Target, a bacterial DUF4878 domain-containing protein: MKTRGLISRQVGSYGAATVLSVLTLAVFAYSKDTGPESTVRRYHQSIIDGEISDLAKVTIGTDGAQEQLRMIVTGALRQSEGVTLGRVRQDGREAYADVVYVLPGGRGMTTLRFMVRKPNLKWKIDSEGTLRLLSRMNQFE

Starting nanobody binder (both chains numbered sequentially): EVQLVESGGGLVQTGDSLRLSCAASGSTNFPFNMAWFRQAPGKQRELVARVSLLGITKYADFAKVRFTISRDTAKQTVYLQMSSLRPEDTAVYYCAVSDPFGDYWGQGTQVTVSS

The predicted pose of the binder on its target:
Amino acid sequence: MKTRGLISRQVGSYGAATVLSVLTLAVFAYSKDTGPESTVRRYHQSIIDGEISDLAKVTIGTDGAQEQLRMIVTGALRQSEGVTLGRVRQDGREAYADVVYVLPGGRGMTTLRFMVRKPNLKWKIDSEGTLRLLSRMNQFE
Amino acid sequence: EVQLVESGGGLVQTGDSLRLSCAASGSTNFPFNMAWFRQAPGKQRELVARVSLLGITKYADFAKVRFTISRDTAKQTVYLQMSSLRPEDTAVYYCAVSDPFGDYWGQGTQVTVSS
Repeated sequence: MKTRGLISRQVGSYGAATVLSVLTLAVFAYSKDTGPESTVRRYHQSIIDGEISDLAKVTIGTDGAQEQLRMIVTGALRQSEGVTLGRVRQDGREAYADVVYVLPGGRGMTTLRFMVRKPNLKWKIDSEGTLRLLSRMNQFE
Repeated sequence: EVQLVESGGGLVQTGDSLRLSCAASGSTNFPFNMAWFRQAPGKQRELVARVSLLGITKYADFAKVRFTISRDTAKQTVYLQMSSLRPEDTAVYYCAVSDPFGDYWGQGTQVTVSS
């Protein structure tokens, strides 16, 4: 019976180490895929790739708000030669992410601010909050 | 490049109504704000009204009662309904739109209100 104790300790050590390694990898994969920065990048990448079904996974708000925001970002990407993530400020379950859109030929750039929220386990773009921010831009005074 | 096409101007009499329209086309698909400005001879250009992409409006004091701005997002068109027109409303009326990359202006449409 004592010889099984040595085998059991060795199997237990492998089992525990394997479980910790799998949990660690799962946490890294989940965290890499769920931050406010990643959410904003996935939103833009989904539009670039034409994967509209993926947009619903990373946004919240009414269908009308989500559609309007999609049209705005599509137009901005269409006019841009490049897009990059700027400043991201997070406060608890809310974040603001700046996205910089670069015009061709060195003609300048513009920044749109996205509101991002974590209503449960995943960060999602708040489409209505984002539209409210955009509506206050360039108001002719 | 954004192109703005204004229409609806003309010669009318005091007390008449007139509807201006302006369609935005070209590279912008969704202006953030759309507005009407006017400029009478010898005066500075002034805001008449603006409307945001959420439908939030602002009017100049002279326009608050008699004018109504609206937009049709599907057509990217902004309207100015002008009622109870007066000779002092005589001006060139300009459409303006803004998008992420800048402001764009129409060529203007003349509105003349006779006594």

All structures and binding changes here are a computational model's predictions, not observations.

## Mutant 1

Problem: What do the binder changes A35->V (CDR1) and V97->M (CDR3) do?

Solution: The predicted effect is strongly negative, and the starting design remains the current lead. A35 rests against target F140, which V97 only grazes. The mutant cannot be placed reliably, perhaps because larger side chains crowd that ring.

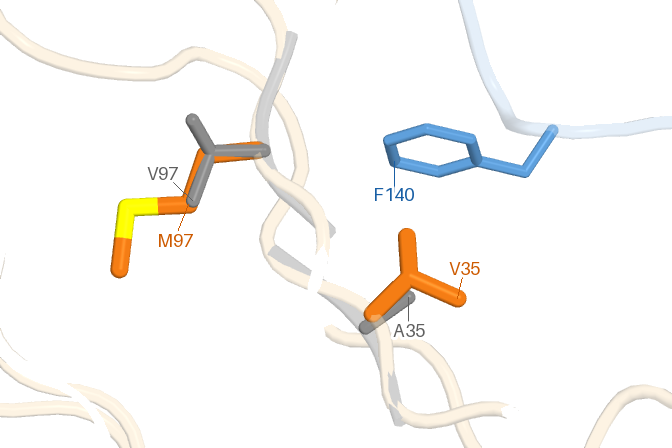
A35->V and V97->M overlaid on the earlier pose at target F140, with old side chains gray, new ones orange and target residues blue. Each close-up shows one of several predicted models, with close polar atoms joined by dashes; a bond that most other predictions lack is treated as absent in the text.

## Mutant 2

Problem: How does the binder fare with F30->D and N33->M in CDR1?

Solution: Again the predicted effect is strongly negative. F30 lies against target M71 and I72, while N33 hydrogen-bonds to the backbone of target M137 and N138. No dependable pose emerges: aspartate probably suits the greasy patch poorly, and methionine cannot replace those bonds.

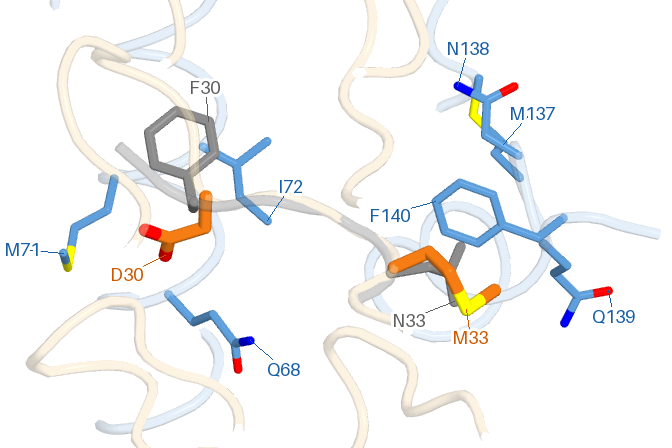
F30->D and N33->M overlaid on the earlier pose near target M71, I72, M137 and N138.

## Mutant 3

Problem: What follows from L54->T (CDR2) with D99->E (CDR3)?

Solution: The predicted effect is negative. L54 covers target L131, R132 and S135, but the smaller, more polar threonine reaches only L131. E99 loses the backbone hydrogen bond that D99 makes to target N138. Either loss could be responsible.

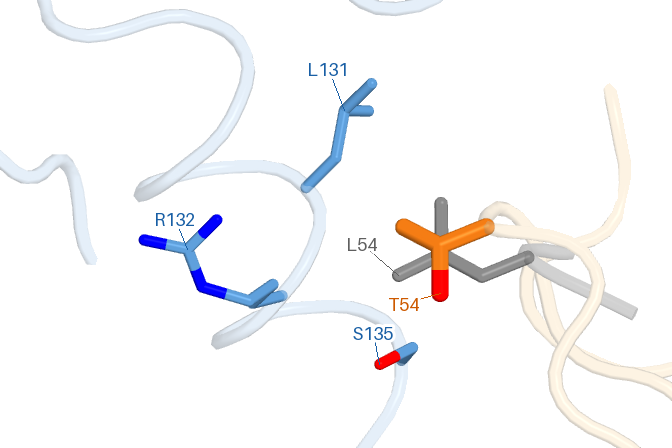
L54->T beside target L131, R132 and S135.

## Mutant 4

Problem: What about T28->G (CDR1) and L53->I (CDR2)?

Solution: The predicted effect is neutral, so neither is kept. Glycine gives up only a faint touch on target Q79. I53 retains target L131, trading L134, S135 and a hydrogen bond to Q68 for packing against Q68 and I72, apparently an even exchange.

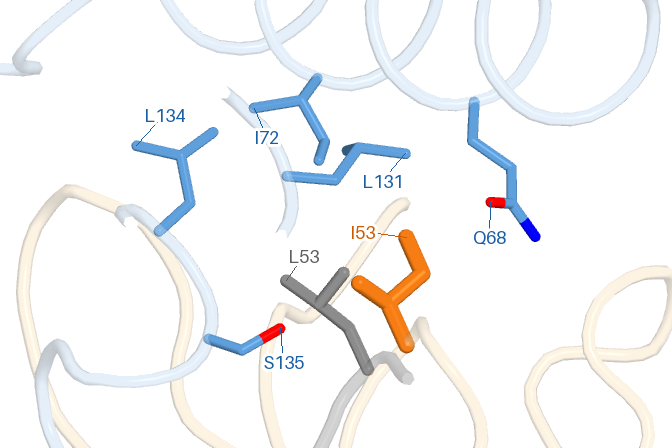
L53->I among target Q68, I72, L131, L134 and S135.

## Mutant 5

Problem: What happens with F32->L (CDR1) and P100->I (CDR3)?

Solution: The predicted effect is positive, making this the current lead. Of F32's target partners, I72, L112, L134 and M137, leucine keeps only M137. I100 preserves proline's backbone hydrogen bond to target T110 and contact with L112, and adds packing on A76 and T110. Isoleucine may fill this largely nonpolar site better, though neither change is tested alone.

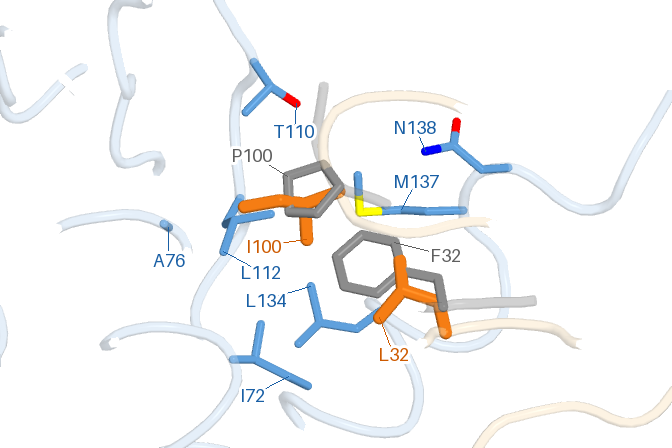
P100->I and F32->L near target A76, T110, L112 and M137.

## Mutant 6

Problem: Do N29->L and F30->L in CDR1 alter predicted binding?

Solution: Their predicted effect is neutral, and the current lead stands. L29 replaces a hydrogen bond to target Q79 with packing on G75 and Q79. L30 holds target Q68 and I72 but releases M71, while binder L53 leaves target L131, L134 and S135. Gains and losses may cancel.

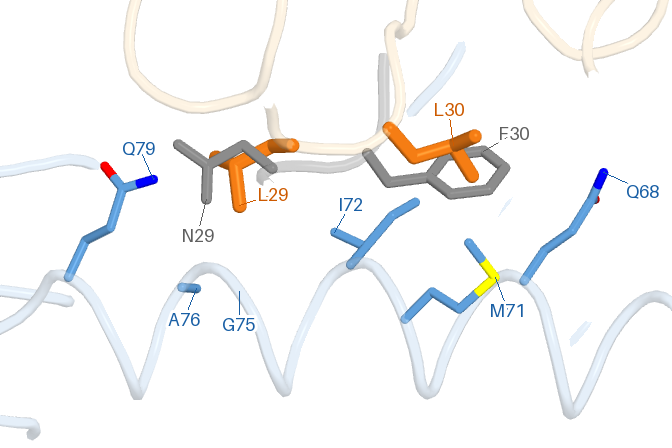
N29->L and F30->L beside target Q68, M71, I72, G75 and Q79.

## Mutant 7

Problem: What if F30->L is paired with K58->D (CDR2)?

Solution: This pairing has a positive predicted effect and becomes the current lead. L30 again keeps target Q68 and I72, and binder L32 shifts from target M137 to L134 and N138. Position 58 makes no lasting contact as either lysine or aspartate, so the contacts do not clearly explain the gain.

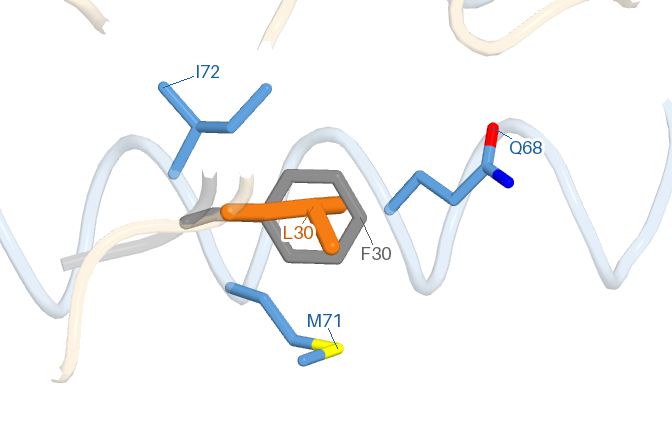
F30->L against target Q68, M71 and I72.

## Mutant 8

Problem: How do N29->V (CDR1) and L53->I (CDR2) fare together?

Solution: The predicted effect is positive, and both enter the current lead. V29 settles on target G75, which asparagine only brushes. L53 touches just target Q68, whereas I53 adds a backbone hydrogen bond there and reaches L131. Binder L30 also picks up target M71. Since L53->I is part of neutral mutant 4, any benefit may depend on its neighbours.

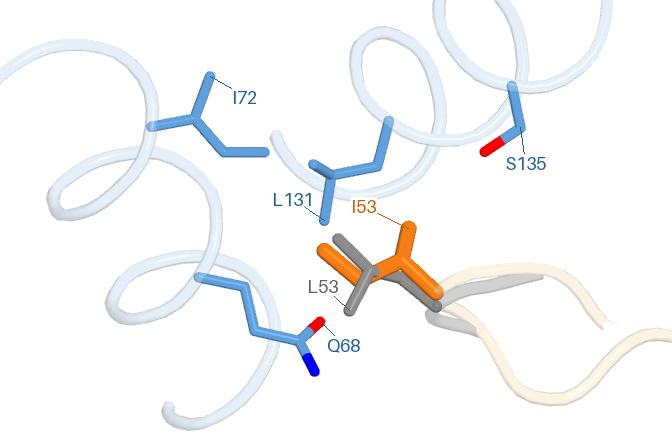
L53->I near target Q68, I72 and L131.

## Mutant 9

Problem: What comes of R50->N (CDR2) and I100->N (CDR3)?

Solution: A strongly negative effect is predicted. R50 hydrogen-bonds to target Q139 and lies against F140, while I100 nestles among target I72, A76 and L112. The mutant has no trustworthy pose; asparagine is probably too short for the first role and too polar for the second.

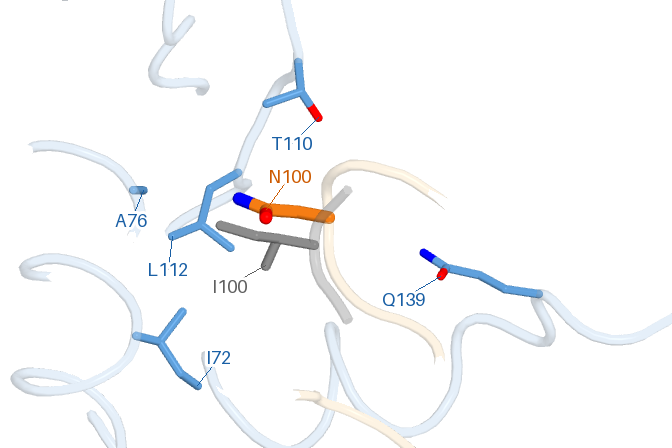
I100->N near target I72, A76, T110 and L112.

## Mutant 10

Problem: How does CDR1 respond to T28->I and L30->M?

Solution: The predicted effect is negative. In the current lead, T28 hydrogen-bonds to target Q79; isoleucine lacks the hydroxyl and loses contact. M30 touches the same target residues as leucine, so the lost bond is a plausible cause, although methionine's flexibility could also cost something.

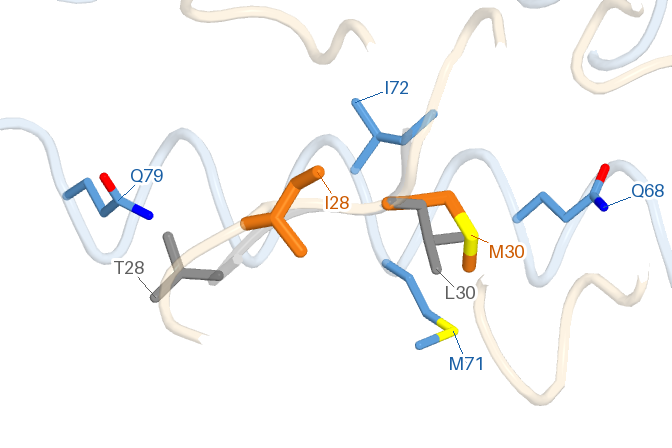
T28->I and L30->M beside target Q68, M71, I72 and Q79.

## Mutant 11

Problem: What do D99->S and D103->E in CDR3 do?

Solution: Their predicted effect is negative. Position 99 skims target N138 before and after. E103 stays on target F140 and gains a hydrogen bond to the E141 backbone. The contacts leave the decline unexplained, though the two glutamates might repel each other.

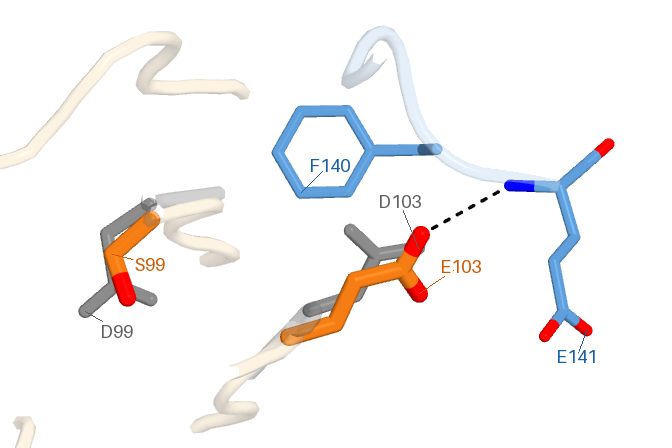
D103->E and D99->S near target F140 and E141.

## Mutant 12

Problem: What is the effect of I53->Y (CDR2) with S98->R (CDR3)?

Solution: It is predicted to be strongly negative. Y53 keeps target L131 and gains S135 but abandons Q68, and binder V29 and L30 lose contacts too. R98 hydrogen-bonds to the backbone of target Q139 instead of N138. The added bulk may disturb the fit.

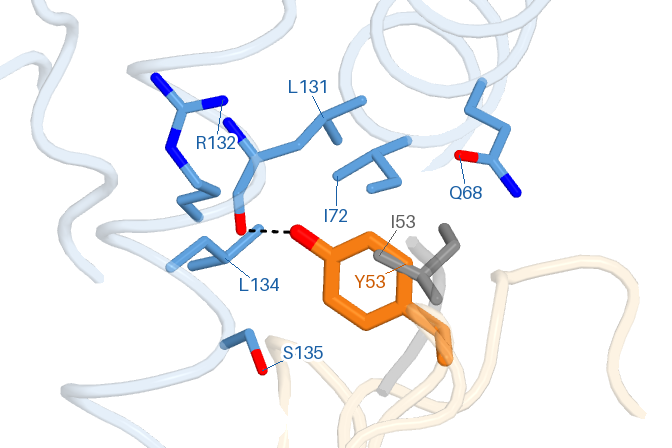
I53->Y among target Q68, L131 and S135.

## Mutant 13

Problem: What about A96->I and S98->K in CDR3?

Solution: The predicted effect comes out negative. I96 touches target F140 as alanine does. K98 reaches target Q139 but loses serine's hydrogen bond to the N138 backbone, and binder D103 leaves F140. Small side chains seem better suited here.

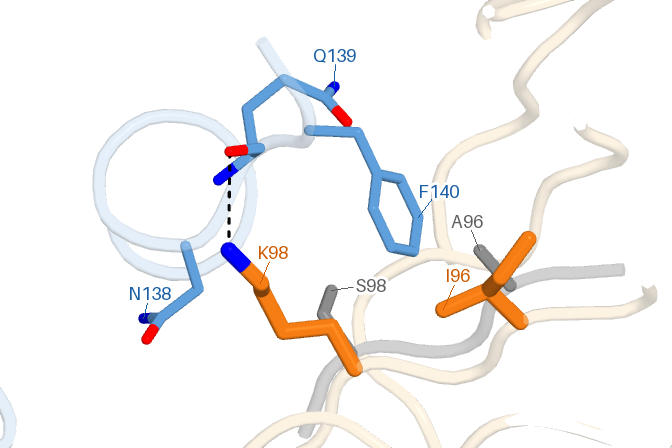
A96->I and S98->K around target N138, Q139 and F140.

## Mutant 14

Problem: What happens with A35->F (CDR1) and R50->W (CDR2)?

Solution: The pair has a strongly negative predicted effect. Both positions originally flank target F140, with R50 also hydrogen-bonding to Q139. The mutant binds in a different modelled pose, with both aromatics on target M71, suggesting that they do not fit the original site.

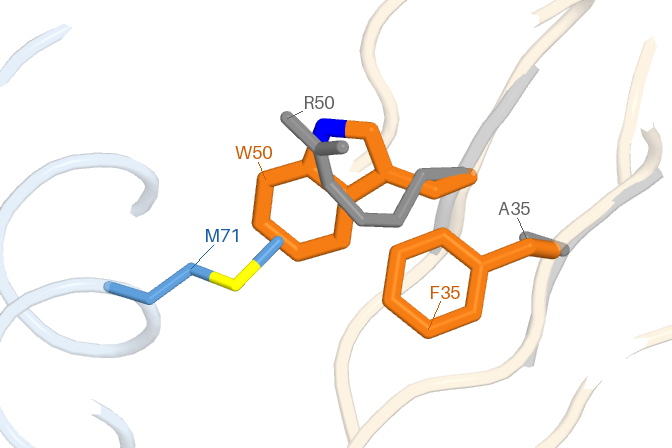
A35->F and R50->W at target M71, with the old binder overlaid on the new pose.

## Mutant 15

Problem: How do V29->L (CDR1) and D99->N (CDR3) fare?

Solution: The predicted effect is negative. L29 extends from target G75 to Q79, and N99 turns a faint touch on target N138 into a backbone hydrogen bond. Binder L32 loses N138, but otherwise the contacts offer little explanation.

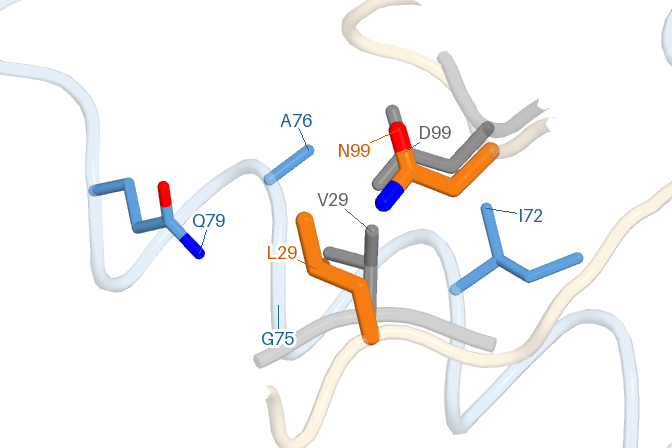
V29->L and D99->N, shown with target G75 and Q79.

## Mutant 16

Problem: What follows from S52->D (CDR2) and D103->S (CDR3)?

Solution: The predicted effect is neutral, and neither is adopted. Position 52 still only grazes target S135. S103 stays on target F140, now joined by binder W105, which suggests that this contact needs no negative charge.

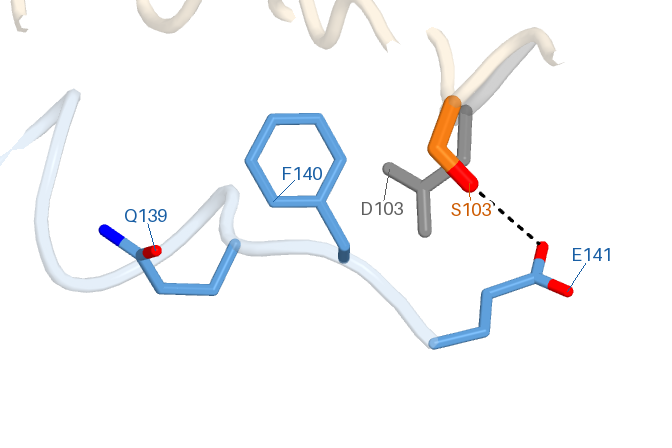
D103->S beside target Q139, F140 and E141.

## Mutant 17

Problem: What do T28->Y (CDR1) and I53->K (CDR2) do?

Solution: Here the predicted effect is strongly negative. T28 hydrogen-bonds to target Q79, and I53 sits between target Q68 and L131. No reliable pose is found, perhaps because lysine puts charge against nonpolar surface or tyrosine is too large.

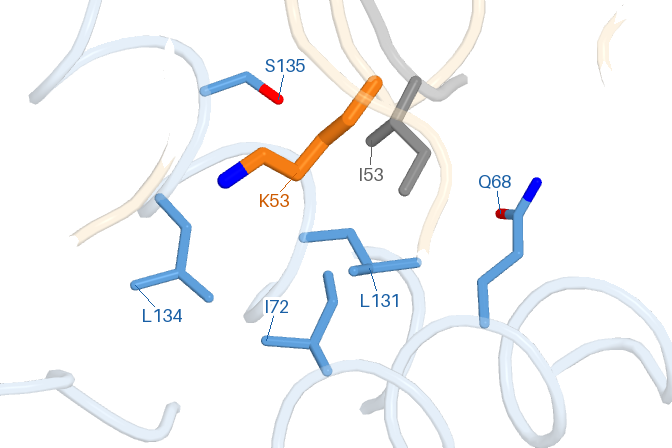
T28->Y's partner change, I53->K, overlaid on the earlier pose near target Q68, I72 and L131.

## Mutant 18

Problem: How does the binder fare with L30->F and L32->I in CDR1?

Solution: The predicted effect is negative. F30 touches the same target residues as leucine, while I32 keeps target L134 but swaps N138 for S135. Binder V29, S98 and I100 each lose a contact, so side-chain shape may matter even among hydrophobic residues.

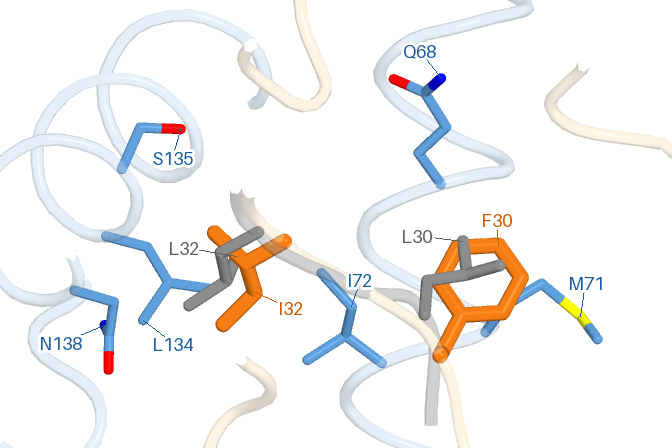
L30->F and L32->I near target M71, I72, L134, S135 and N138.

## What this target wants

The best design is mutant 8, which carries N29->V, F30->L, F32->L, L53->I, K58->D and P100->I. Its interface is confidently modelled, and its predicted binding is far better than the starting design's.

Final sequence: EVQLVESGGGLVQTGDSLRLSCAASGSTVLPLNMAWFRQAPGKQRELVARVSILGITDYADFAKVRFTISRDTAKQTVYLQMSSLRPEDTAVYYCAVSDIFGDYWGQGTQVTVSS

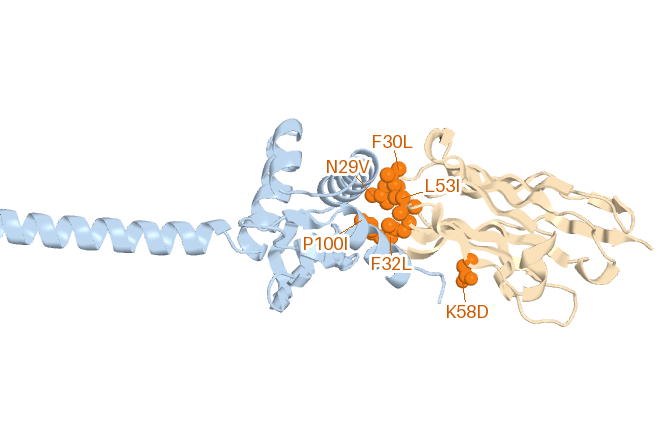
The final complex, target pale blue and binder pale orange, with side chains that differ from the start as orange spheres.

Because changes come in pairs, preferences at single positions are inferences. The predictions favor medium-sized aliphatic side chains against the target's helices: binder V29 on G75, L30 on M71 and I72, L32 on L134, I53 and L54 on L131, and I100 between I72, A76 and strand residue L112. Binder F101 supplies an aromatic against target Q79, L103 and T110.

Around target F140, they favor small binder residues, A35, A96 and S98, alongside framework F37. They also favor keeping hydrogen bonds from binder N33 and S98 to the target N138 backbone, R50 to target Q139, and T28 to target Q79.

The predictions argue against added bulk at binder positions 35, 96 and 98, charge at 30 or 53, tyrosine at 53, polar residues at 54 or 100, and replacing N33 or R50.